Student: The target is ATP synthase subunit delta from Ignavibacteriota, and the binder is a 65-residue minibinder.
Target sequence: MANLRIANRYAEALLTAAEELHVLDKVSGDLTVLQRIIRESHEFLLFLKSPVIKKEKKLDVFQATFRSSVQPLTLQFLTLLTEKGREEVLPDVVESFFRLQDELLGIVHVHVKTAAELSQQQAAQIQQRFETYAKKKVRLDQSIDNQLIGGFVARIGDTVFDGSVRQQLELLRKRFTEEAVS
Starting binder sequence: MSSSSSSARRERFLARVRKIAKKGLKKLKKASKKGGGDDDEIEKMLLEVLRFILEMLIEFLEEEQ

Computed backbone of the complex, before any changes:
Amino acid sequence: MANLRIANRYAEALLTAAEELHVLDKVSGDLTVLQRIIRESHEFLLFLKSPVIKKEKKLDVFQATFRSSVQPLTLQFLTLLTEKGREEVLPDVVESFFRLQDELLGIVHVHVKTAAELSQQQAAQIQQRFETYAKKKVRLDQSIDNQLIGGFVARIGDTVFDGSVRQQLELLRKRFTEEAVS
Amino acid sequence: MSSSSSSARRERFLARVRKIAKKGLKKLKKASKKGGGDDDEIEKMLLEVLRFILEMLIEFLEEEQ
């Protein structure tokens, strides 16, 4: 809870600075690379969360690794986060940054559950249908739910689009109940 | 400040951030044109300006809670 609030604050600060300094696209690219490293390198994640590696050494590693490949703003952000003792929340900061950036750009998130992994073609068709519906660019967040018999469940904000077989049976049951009463 | 001034307060704050950034970048351009200047010193000045901007933003956002 507290870590997410801290991460959101730092992400908003970075996003705002990047926007005001007209380097948002470049900083976003830097964070995409960071996100990949965090996801693919267990060693880097352990490094971030280590309480025994001193701040000075963490700063040296950030300088050696990123100085020549990221924007000065990105480098200074990592430095500040580390000097404040907050480097362990960097994964959450990166996630919050992209969420806030999507909000700024008007990109709509659609959460899709399916019984099996979507092919690239299936995902593209779903994305296009929701972009037509929302009249905005859409980002699909996909997950697999083994409990689905078939079809899909999609969520945009508080709205659920449930095309599952289970839901079709439930809608029929509700119609019999509600129509009999009304 | 009045309760209706939250958006105005944020915009005034951002105007200060822009002013500081513009002044700092102007100083850096001037130092860079000096010719054969210390590139490490110019980079240090840039990082100090950027750090100050980030700290201002973080402190402002903490106060908005």
């Amino acid at each position: 809870m507290a870590n997410l609030r801290i991460a959101n604050r730092y992400a908003e600060a970075l996003l705002t600075a990047a926007e005001e300094l007209h380097v948002l696209d470049k900083v976003s690219g830097d964070l995409t690379v960071l996100q990949r490293i965090i996801r693919e390198s267990h060693e880097f994640l352990l490094f971030l969360k280590s309480p025994v590696i001193k701040k000075e050494k963490k700063l040296d590693v950030f300088q050696a690794t990123f100085r020549s490949s990221v924007q000065p703003l990105t480098l200074q952000f990592l430095t500040l986060l580390t000097e404040k003792g907050r480097e362990e929340v960097l994964p959450d900061v990166v996630e919050s940054f992209f969420r806030l950036q999507d909000e700024l750009l008007g990109i709509v998130h659609v959460h899709v559950k399916t019984a099996a992994e979507l092919s690239q073609q299936q995902a593209a068709q779903i994305q296009q249908r929701f972009e037509t519906y929302a009249k905005k660019k859409v980002r699909l967040d996909q997950s697999i739910d083994n409990q689905l018999i078939g079809g899909f469940v999609a969520r945009i904000g508080d709205t659920v689009f449930d095309g599952s077989v289970r839901q079709q049976l439930e809608l029929l049951r509700k119609r019999f109940t509600e129509e009999a009463v009304s | 400040m009045s309760s209706s001034s939250s958006s105005a307060r944020r915009e005034r704050f951002l105007a200060r951030v822009r002013k500081i950034a513009k002044k700092g970048l102007k100083k850096l351009k001037k130092a860079s044109k000096k010719g054969g200047g210390d590139d490490d010193e110019i980079e240090k000045m840039l990082l100090e300006v950027l750090r100050f901007i980030l700290e201002m933003l973080i402190e402002f956002l903490e106060e908005e809670q």
Everything said here about structure and binding is computed by a structural model, plausible but not confirmed by any measurement. The starting binder is the current lead. True or false: swapping R10K, L50F and L54Y together makes it a weaker binder of the target.

Tutor: True, the mutant is predicted to be far weaker, so the current lead stays. In the lead, R10 on the binder's first helix forms a salt bridge with the target's E12. On the second helix, L50 packs against the target's P72, L73 and Q76, and L54 against its L73, Q76 and F77. The model offers no trustworthy pose for the mutant, so its new contacts can't be read. K10 keeps the positive charge, so the larger aromatic rings at 50 and 54 may be what fits poorly, but the three swaps are not separated.

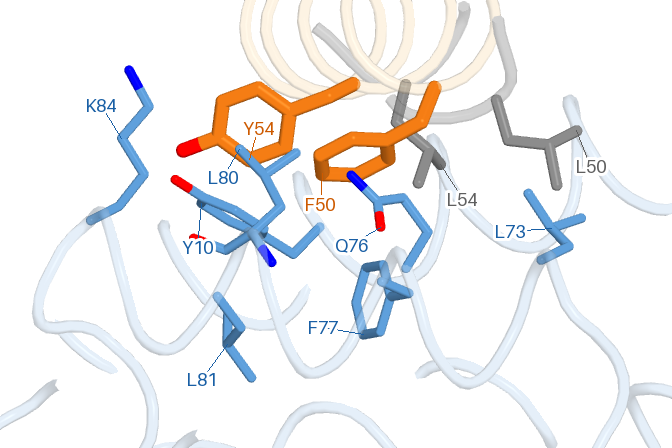
L54Y and L50F, with the old side chains in gray, the new ones in orange and the target's Y10, L73, Q76, F77, L80, L81 and K84 in blue, the variant laid onto the earlier design's pose. Throughout, dashed lines are the polar contacts of just the one model drawn; the text follows the consensus of the predictions, so the two can differ.

Student: In the computational model, do L50Q and R51K, neighbors on the second helix, tighten or loosen the complex with the target?

Tutor: Neither; predicted binding is about the same, and the current lead stays. The pose, however, is not the same. In the lead, L50 packs on the target's P72, L73 and Q76, while R51 packs on Q76 and forms a salt bridge with E83. In the mutant, the binder sits elsewhere: Q50 only grazes the target's Q168, L171, L172 and R175, and K51 holds no lasting contact. Trading an oily side chain for a polar one may weaken the hold on the original site. The similar result therefore doesn't show that these swaps are tolerated there.

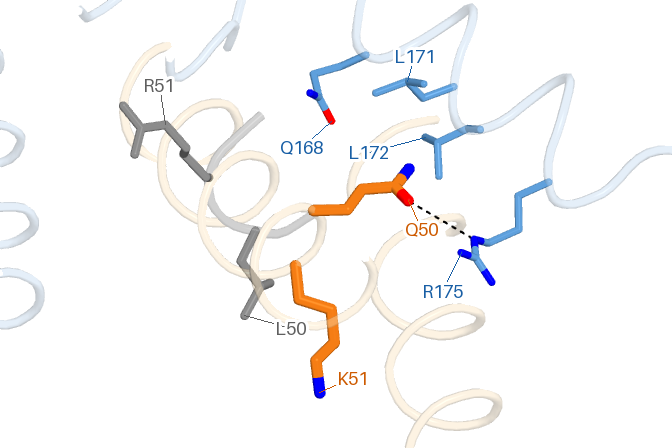
L50Q and R51K, with the old binder laid onto the new pose and the target's Q168, L171, L172 and R175 drawn.

Student: Could you check whether E43R, E55M and I58T, all on the second helix, give the target a stronger partner than the current lead?

Tutor: No, a far weaker one by prediction, so none of them is kept. In the lead, E43 pairs with the target's R67 in a salt bridge, E55 packs on L80, and I58 packs on Y10 and L80. The mutant has no pose reliable enough to show what replaces these. One likely problem is R43, which would bring a positive charge toward the positive R67. T58 is also smaller and more polar than isoleucine, and the blame can't be divided among the three.

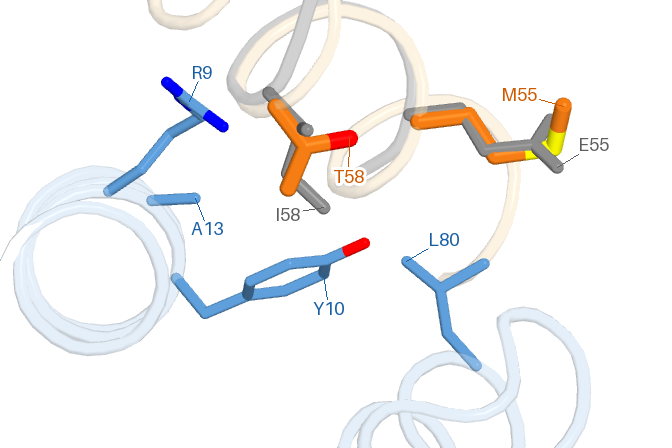
I58T and E55M, with the target's R9, Y10, A13 and L80.

Student: Consider E43I, R51P and L54E. Do they raise, lower or preserve binding to the target?

Tutor: They lower it, and by a large margin in the predictions; the current lead stands. The lead's salt bridges from E43 to the target's R67 and from R51 to its E83 involve side chains that are now uncharged. L54, which packs on the target's L73, Q76 and F77, becomes a charged glutamate. Proline is also known to disrupt helices, and position 51 is within one. That is a reasonable suspicion rather than a finding, since the model settles on no dependable pose and the swaps come as a set.

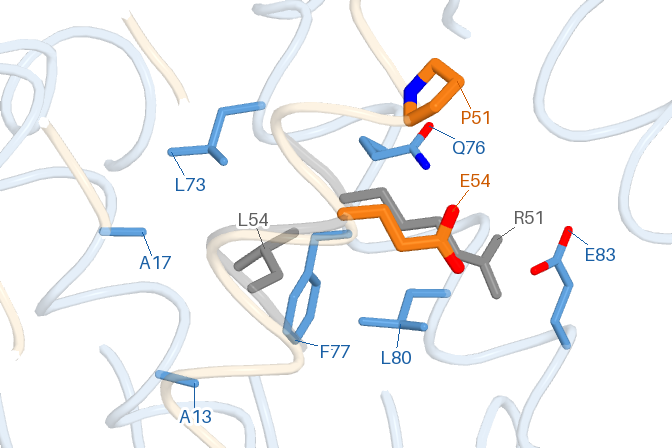
L54E and R51P laid onto the earlier design's pose, with the target's A13, A17, L73, Q76, F77, L80 and E83.

Student: Does the mutant with E43S, L47E and R51S show enhanced affinity over the current lead?

Tutor: No, its predicted affinity is comparable, and the lead is unchanged. S43 loses the salt bridge to the target's R67 and finds no lasting contact. L47 packs on the target's P72 and Q76 in the lead; E47 still packs on Q76. R51 gives up its salt bridge with the target's E83, but S51 hydrogen-bonds to Q76. The contacts kept at Q76 may help offset the losses. This shows only that the trio is tolerated together, not that each swap is harmless.

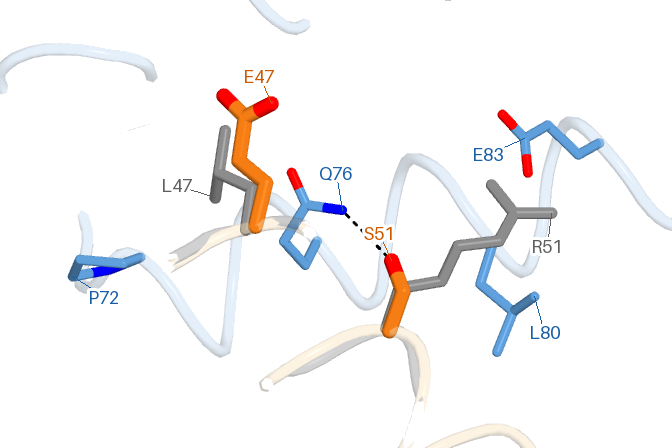
R51S and L47E, with the target's P72, Q76, L80 and E83.

Student: True or false: R51H, L61E and Q65G make the binder a weaker binder of the target. The last of these is at the binder's C-terminal end.

Tutor: True, it is predicted to become far weaker, and the swaps are dropped. R51 packs on the target's Q76 and pairs with its E83; L61 packs on R9, E12 and A13; Q65 makes only slight contact with R5 and R9. The mutant's pose is too uncertain to compare. A plausible difficulty is that E61 places a negative charge where the lead's leucine meets the target's negative E12, though R9 is also nearby and the other two swaps may matter as much.

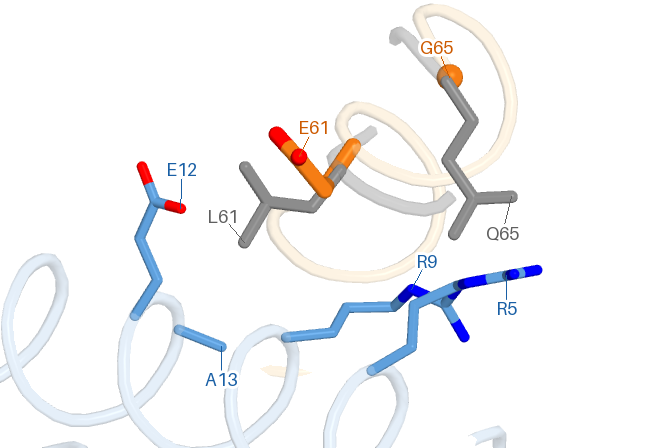
L61E and Q65G laid onto the earlier design's pose, with the target's R5, R9, E12 and A13.

Student: Do R51L and Q65Y tighten or loosen the modelled complex?

Tutor: They loosen it, by a large predicted margin, so the current lead keeps R51 and Q65. Leucine can't make the salt bridge that R51 forms with the target's E83, which may be part of the cost. Yet S51 can't either, and it appears in a trio predicted to bind about as well as the lead. Losing that charge pair therefore isn't a full explanation. Y65 replaces a side chain with only light contact to R5 and R9, and no reliable pose shows where it goes.

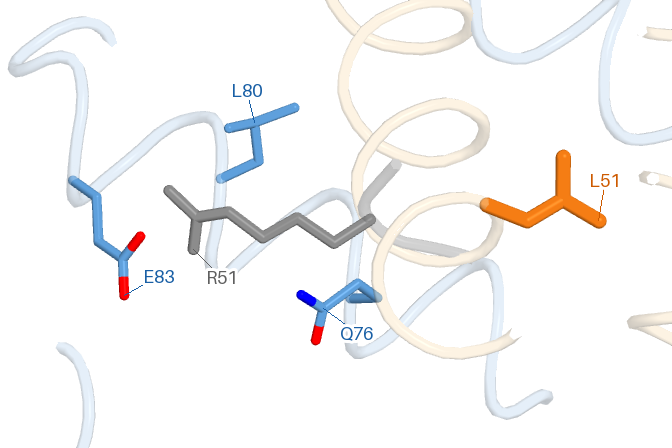
R51L laid onto the earlier design's pose, with the target's Q76, L80 and E83.

Student: E43K comes alone. Does it give the target a stronger partner than the current lead?

Tutor: No, a weaker one is predicted, and E43 stays. Because this is a single swap, the result belongs to it. E43 forms a salt bridge with the target's R67, while K43 has no steady contact with the target. The likely reason is charge: lysine and arginine are both positive, so an attraction becomes a repulsion. That also fits the trio with S43, where an uncharged side chain goes along with little change.

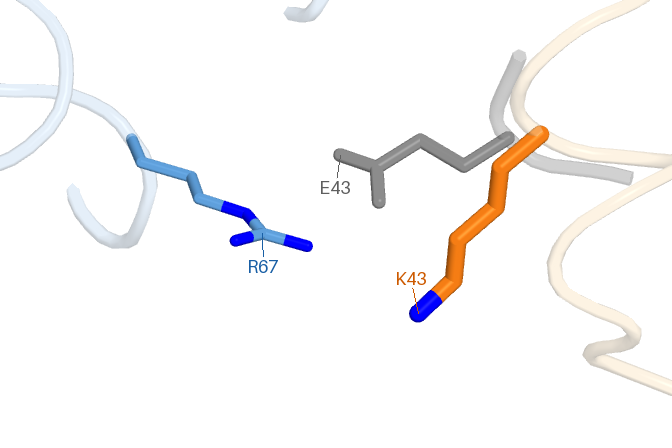
E43K, with the target's R67.

Student: Consider L46R, E55R and E62D. Do they raise, lower or preserve binding?

Tutor: They lower it greatly, according to the model, and the lead carries on without them. L46 packs on the target's P72, E55 on its L80, and E62 both packs on R9 and forms a salt bridge with it. D62 keeps the negative charge but is shorter, and R46 puts a charge where an oily side chain meets a proline. Either could hurt. With no trustworthy pose and three swaps at once, the cause remains open.

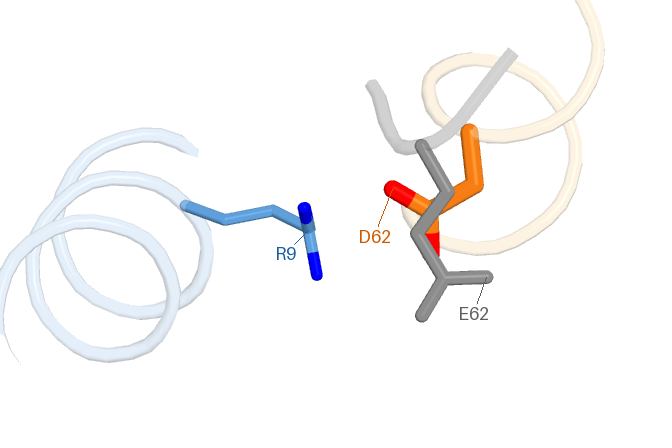
E62D laid onto the earlier design's pose, with the target's R9.

Student: Does the R10H and I58F mutant show enhanced affinity over the current lead?

Tutor: No, its predicted affinity is much diminished, so both original residues remain. R10 forms a salt bridge with the target's E12, and histidine is usually mostly uncharged at neutral pH. I58 packs on the target's Y10 and L80, and phenylalanine is bulkier. Loss of charge and excess size are both possible reasons, but the model gives no dependable pose to choose between them.

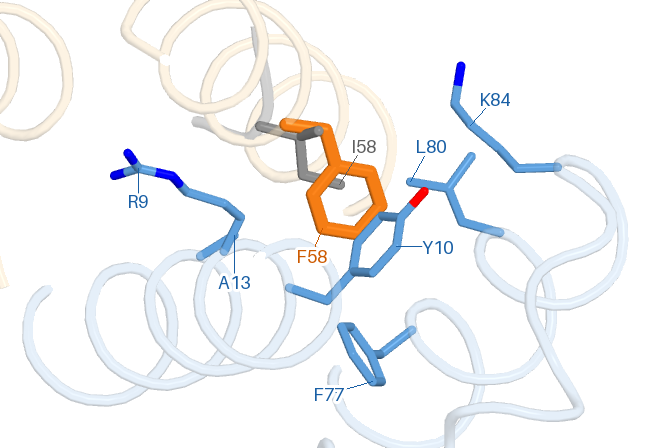
I58F, with the target's R9, Y10, A13, F77, L80 and K84.

Student: True or false: L14R on the first helix, with L46Y and L54K on the second, makes a weaker binder.

Tutor: True, far weaker by prediction; the current lead is kept. L14 has only slight contact with the target's T16 and E20, whereas L46 packs on P72 and L54 on L73, Q76 and F77. K54 would put a positive charge among those largely oily neighbors, a likely handicap. The mutant's pose is unreliable, though, and the three swaps can't be told apart.

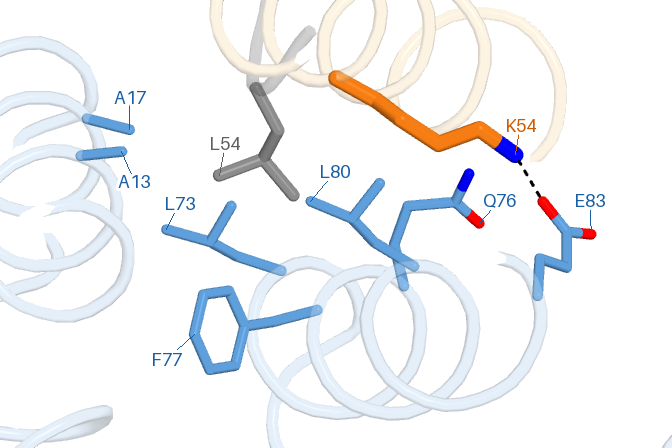
L54K, with the target's A13, A17, L73, Q76, F77, L80 and E83.

Student: In the model, does L47M alone tighten or loosen the complex?

Tutor: It tightens the complex, so the mutant with M47 becomes the current lead. L47 packs on the target's P72 and Q76; M47 keeps both and adds L75. Elsewhere, the binder's L54 now also packs on L80. Methionine is long, flexible and still oily, which probably lets it cover more of this surface. As a single swap, the predicted gain is its own.

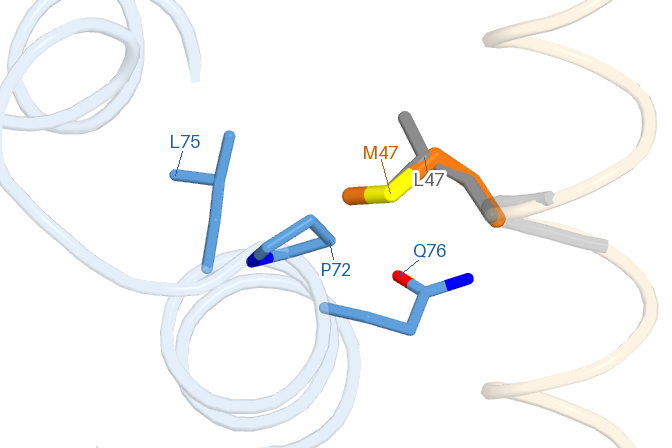
L47M, with the target's P72, L75 and Q76.

Student: Starting from that lead, does L61G give the target a stronger partner?

Tutor: No, a weaker one is predicted, so L61 stays. It packs on the target's R9, E12 and A13, while G61 only brushes R9. The binder's L54 also loses its packing on L80, and Q65 its hydrogen bond to R9. Glycine has no side chain to fill the space, which is the probable reason, and here no other swap confuses the picture.

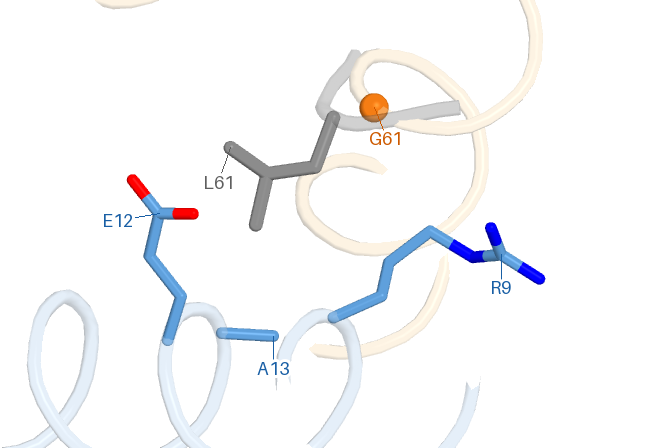
L61G, with the target's R9, E12 and A13.

Student: Consider L50S with L61D. Do they raise, lower or preserve binding?

Tutor: They preserve it, as far as the model can tell, and the current lead is unchanged. S50 still packs on the target's L73 and Q76 but loses P72. D61 keeps R9 and loses E12 and A13. The binder's E62 no longer packs on R9, and Q65 loses its hydrogen bond there, but A21 gains packing on the target's E20, L25 on H22 and I53 on A17. D61's negative charge near the positive R9 may help make up for the lost oily surface, unlike glycine at the same position.

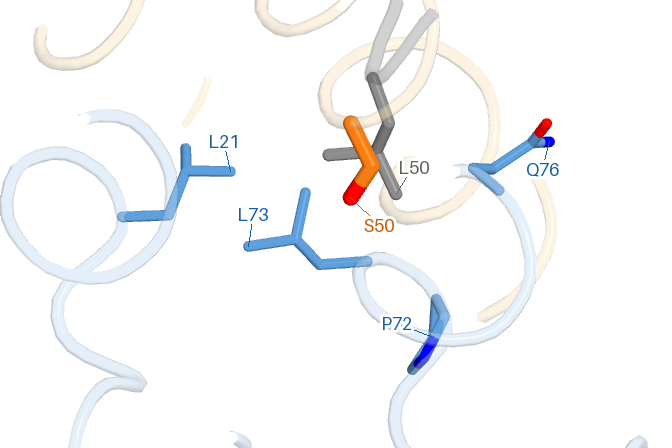
L50S, with the target's L21, P72, L73 and Q76.

Student: Does the mutant with L57I and Q65E show enhanced affinity over the current lead?

Tutor: Yes, enhanced in the predictions, and both swaps join the current lead. I57 packs on the same target residues as L57 did: A13, T16 and A17. At the C-terminal end, Q65's hydrogen bond to the target's R9 becomes a salt bridge from E65. The added opposite charge is a likely contributor, but I57 was not tested separately, so its share is unknown.

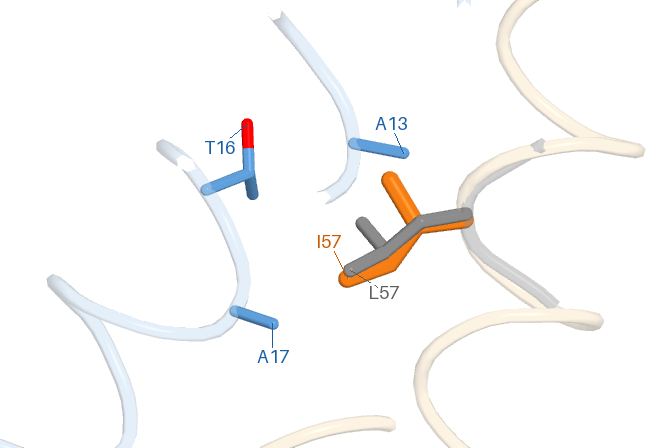
L57I, with the target's A13, T16 and A17.

Student: True or false: S6R, E43F and E64M make this lead a weaker binder.

Tutor: False, it becomes a stronger binder in the model, and all three swaps enter the current lead. F43 replaces the salt bridge to the target's R67 with packing on that same residue. An aromatic ring can stack well against arginine, so this may account for some of the gain. Positions 6 and 64 have no steady target contact before or after, so the contacts don't show whether R6 and M64 contribute.

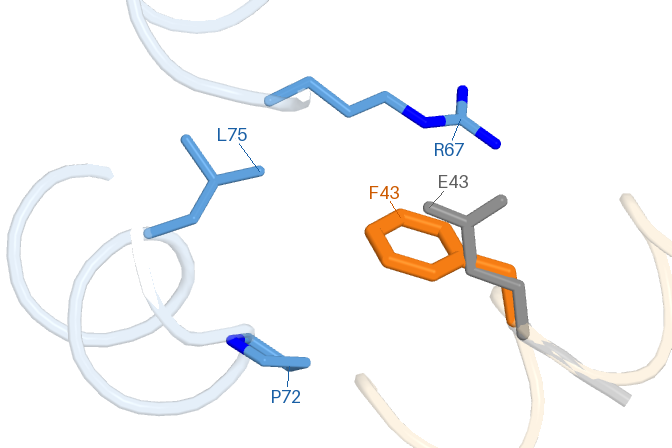
E43F, with the target's R67, P72 and L75.

Student: Does K44Q, right beside F43, tighten or loosen the complex?

Tutor: Neither; the predicted binding is about the same, and the lead keeps K44. Neither side chain has a steady contact with the target, so losing the positive charge probably matters little here.

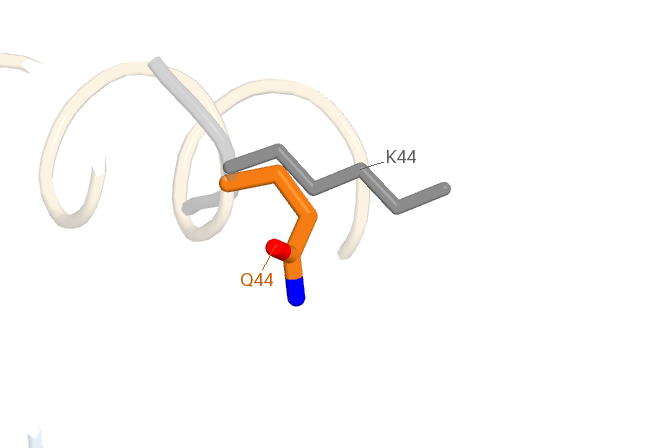
K44Q, with no target residue close enough to be drawn.

Student: And E62K: is it a stronger partner for the target than the current lead?

Tutor: No, a far weaker one is predicted, so E62 remains. E62 packs on the target's R9 and forms a salt bridge with it. K62 still packs there, but the salt bridge is gone, and the binder's R10 loses its hydrogen bond to T16. Two positive charges now face each other, the likely reason for so large a drop from one swap.

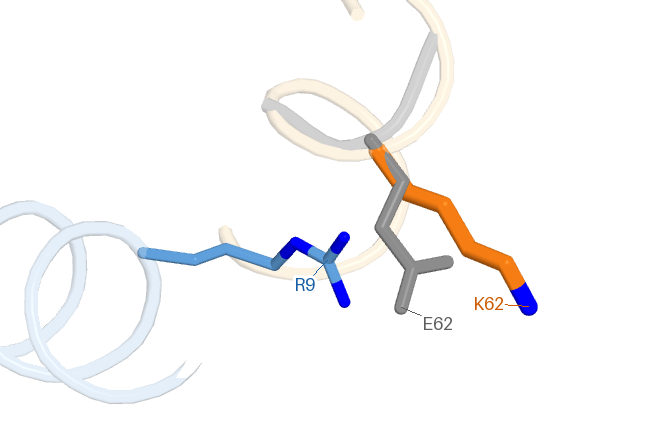
E62K, with the target's R9.

Student: Which design is best overall, then?

Tutor: The one carrying S6R, E43F, L47M, L57I, E64M and Q65E. It is predicted to bind far better than the starting binder, with a confidently modelled interface.
Final binder sequence: MSSSSRSARRERFLARVRKIAKKGLKKLKKASKKGGGDDDEIFKMLMEVLRFILEMIIEFLEEME

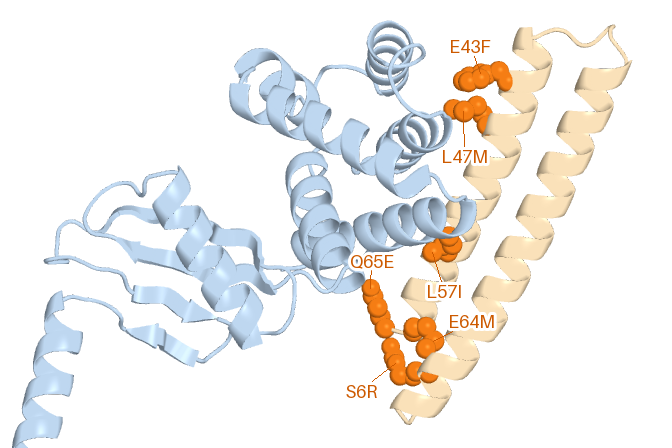
The whole final complex, with the target in pale blue, the binder in pale orange and the side chains that differ from the start as orange spheres.

Student: What does this target want from a binder?

Tutor: The predictions favor a second helix with an oily face: L46, M47, L50, I53, L54, I57, I58 and L61. These cover the target's P72, L73, L75, Q76, F77 and L80, along with Y10, A13, T16, A17 and L21. Position 47 suits a long, flexible side chain, and 61 needs more than glycine. Serine at 50 and aspartate at 61 are tolerated together, so the oily face has some give. Larger rings or charges at 54 appear only in poor combinations, which advises caution rather than proving harm.

Around that face, charge should complement the target. Its R9 favors negative partners, clearly at 62 and probably at 65. At 43, beside the target's R67, lysine is unfavorable, while phenylalanine comes with a predicted gain in a group of swaps. R10 and R18 on the first helix pair with the target's E12 and E20, and R51 with its E83. None of these three arginines is tested alone, and serine at 51 is tolerated within a trio, so they are sensible to keep but not shown to be essential. Position 44, away from the contacts, looks free to vary.

The main thing to avoid is a positive charge facing R9 or R67.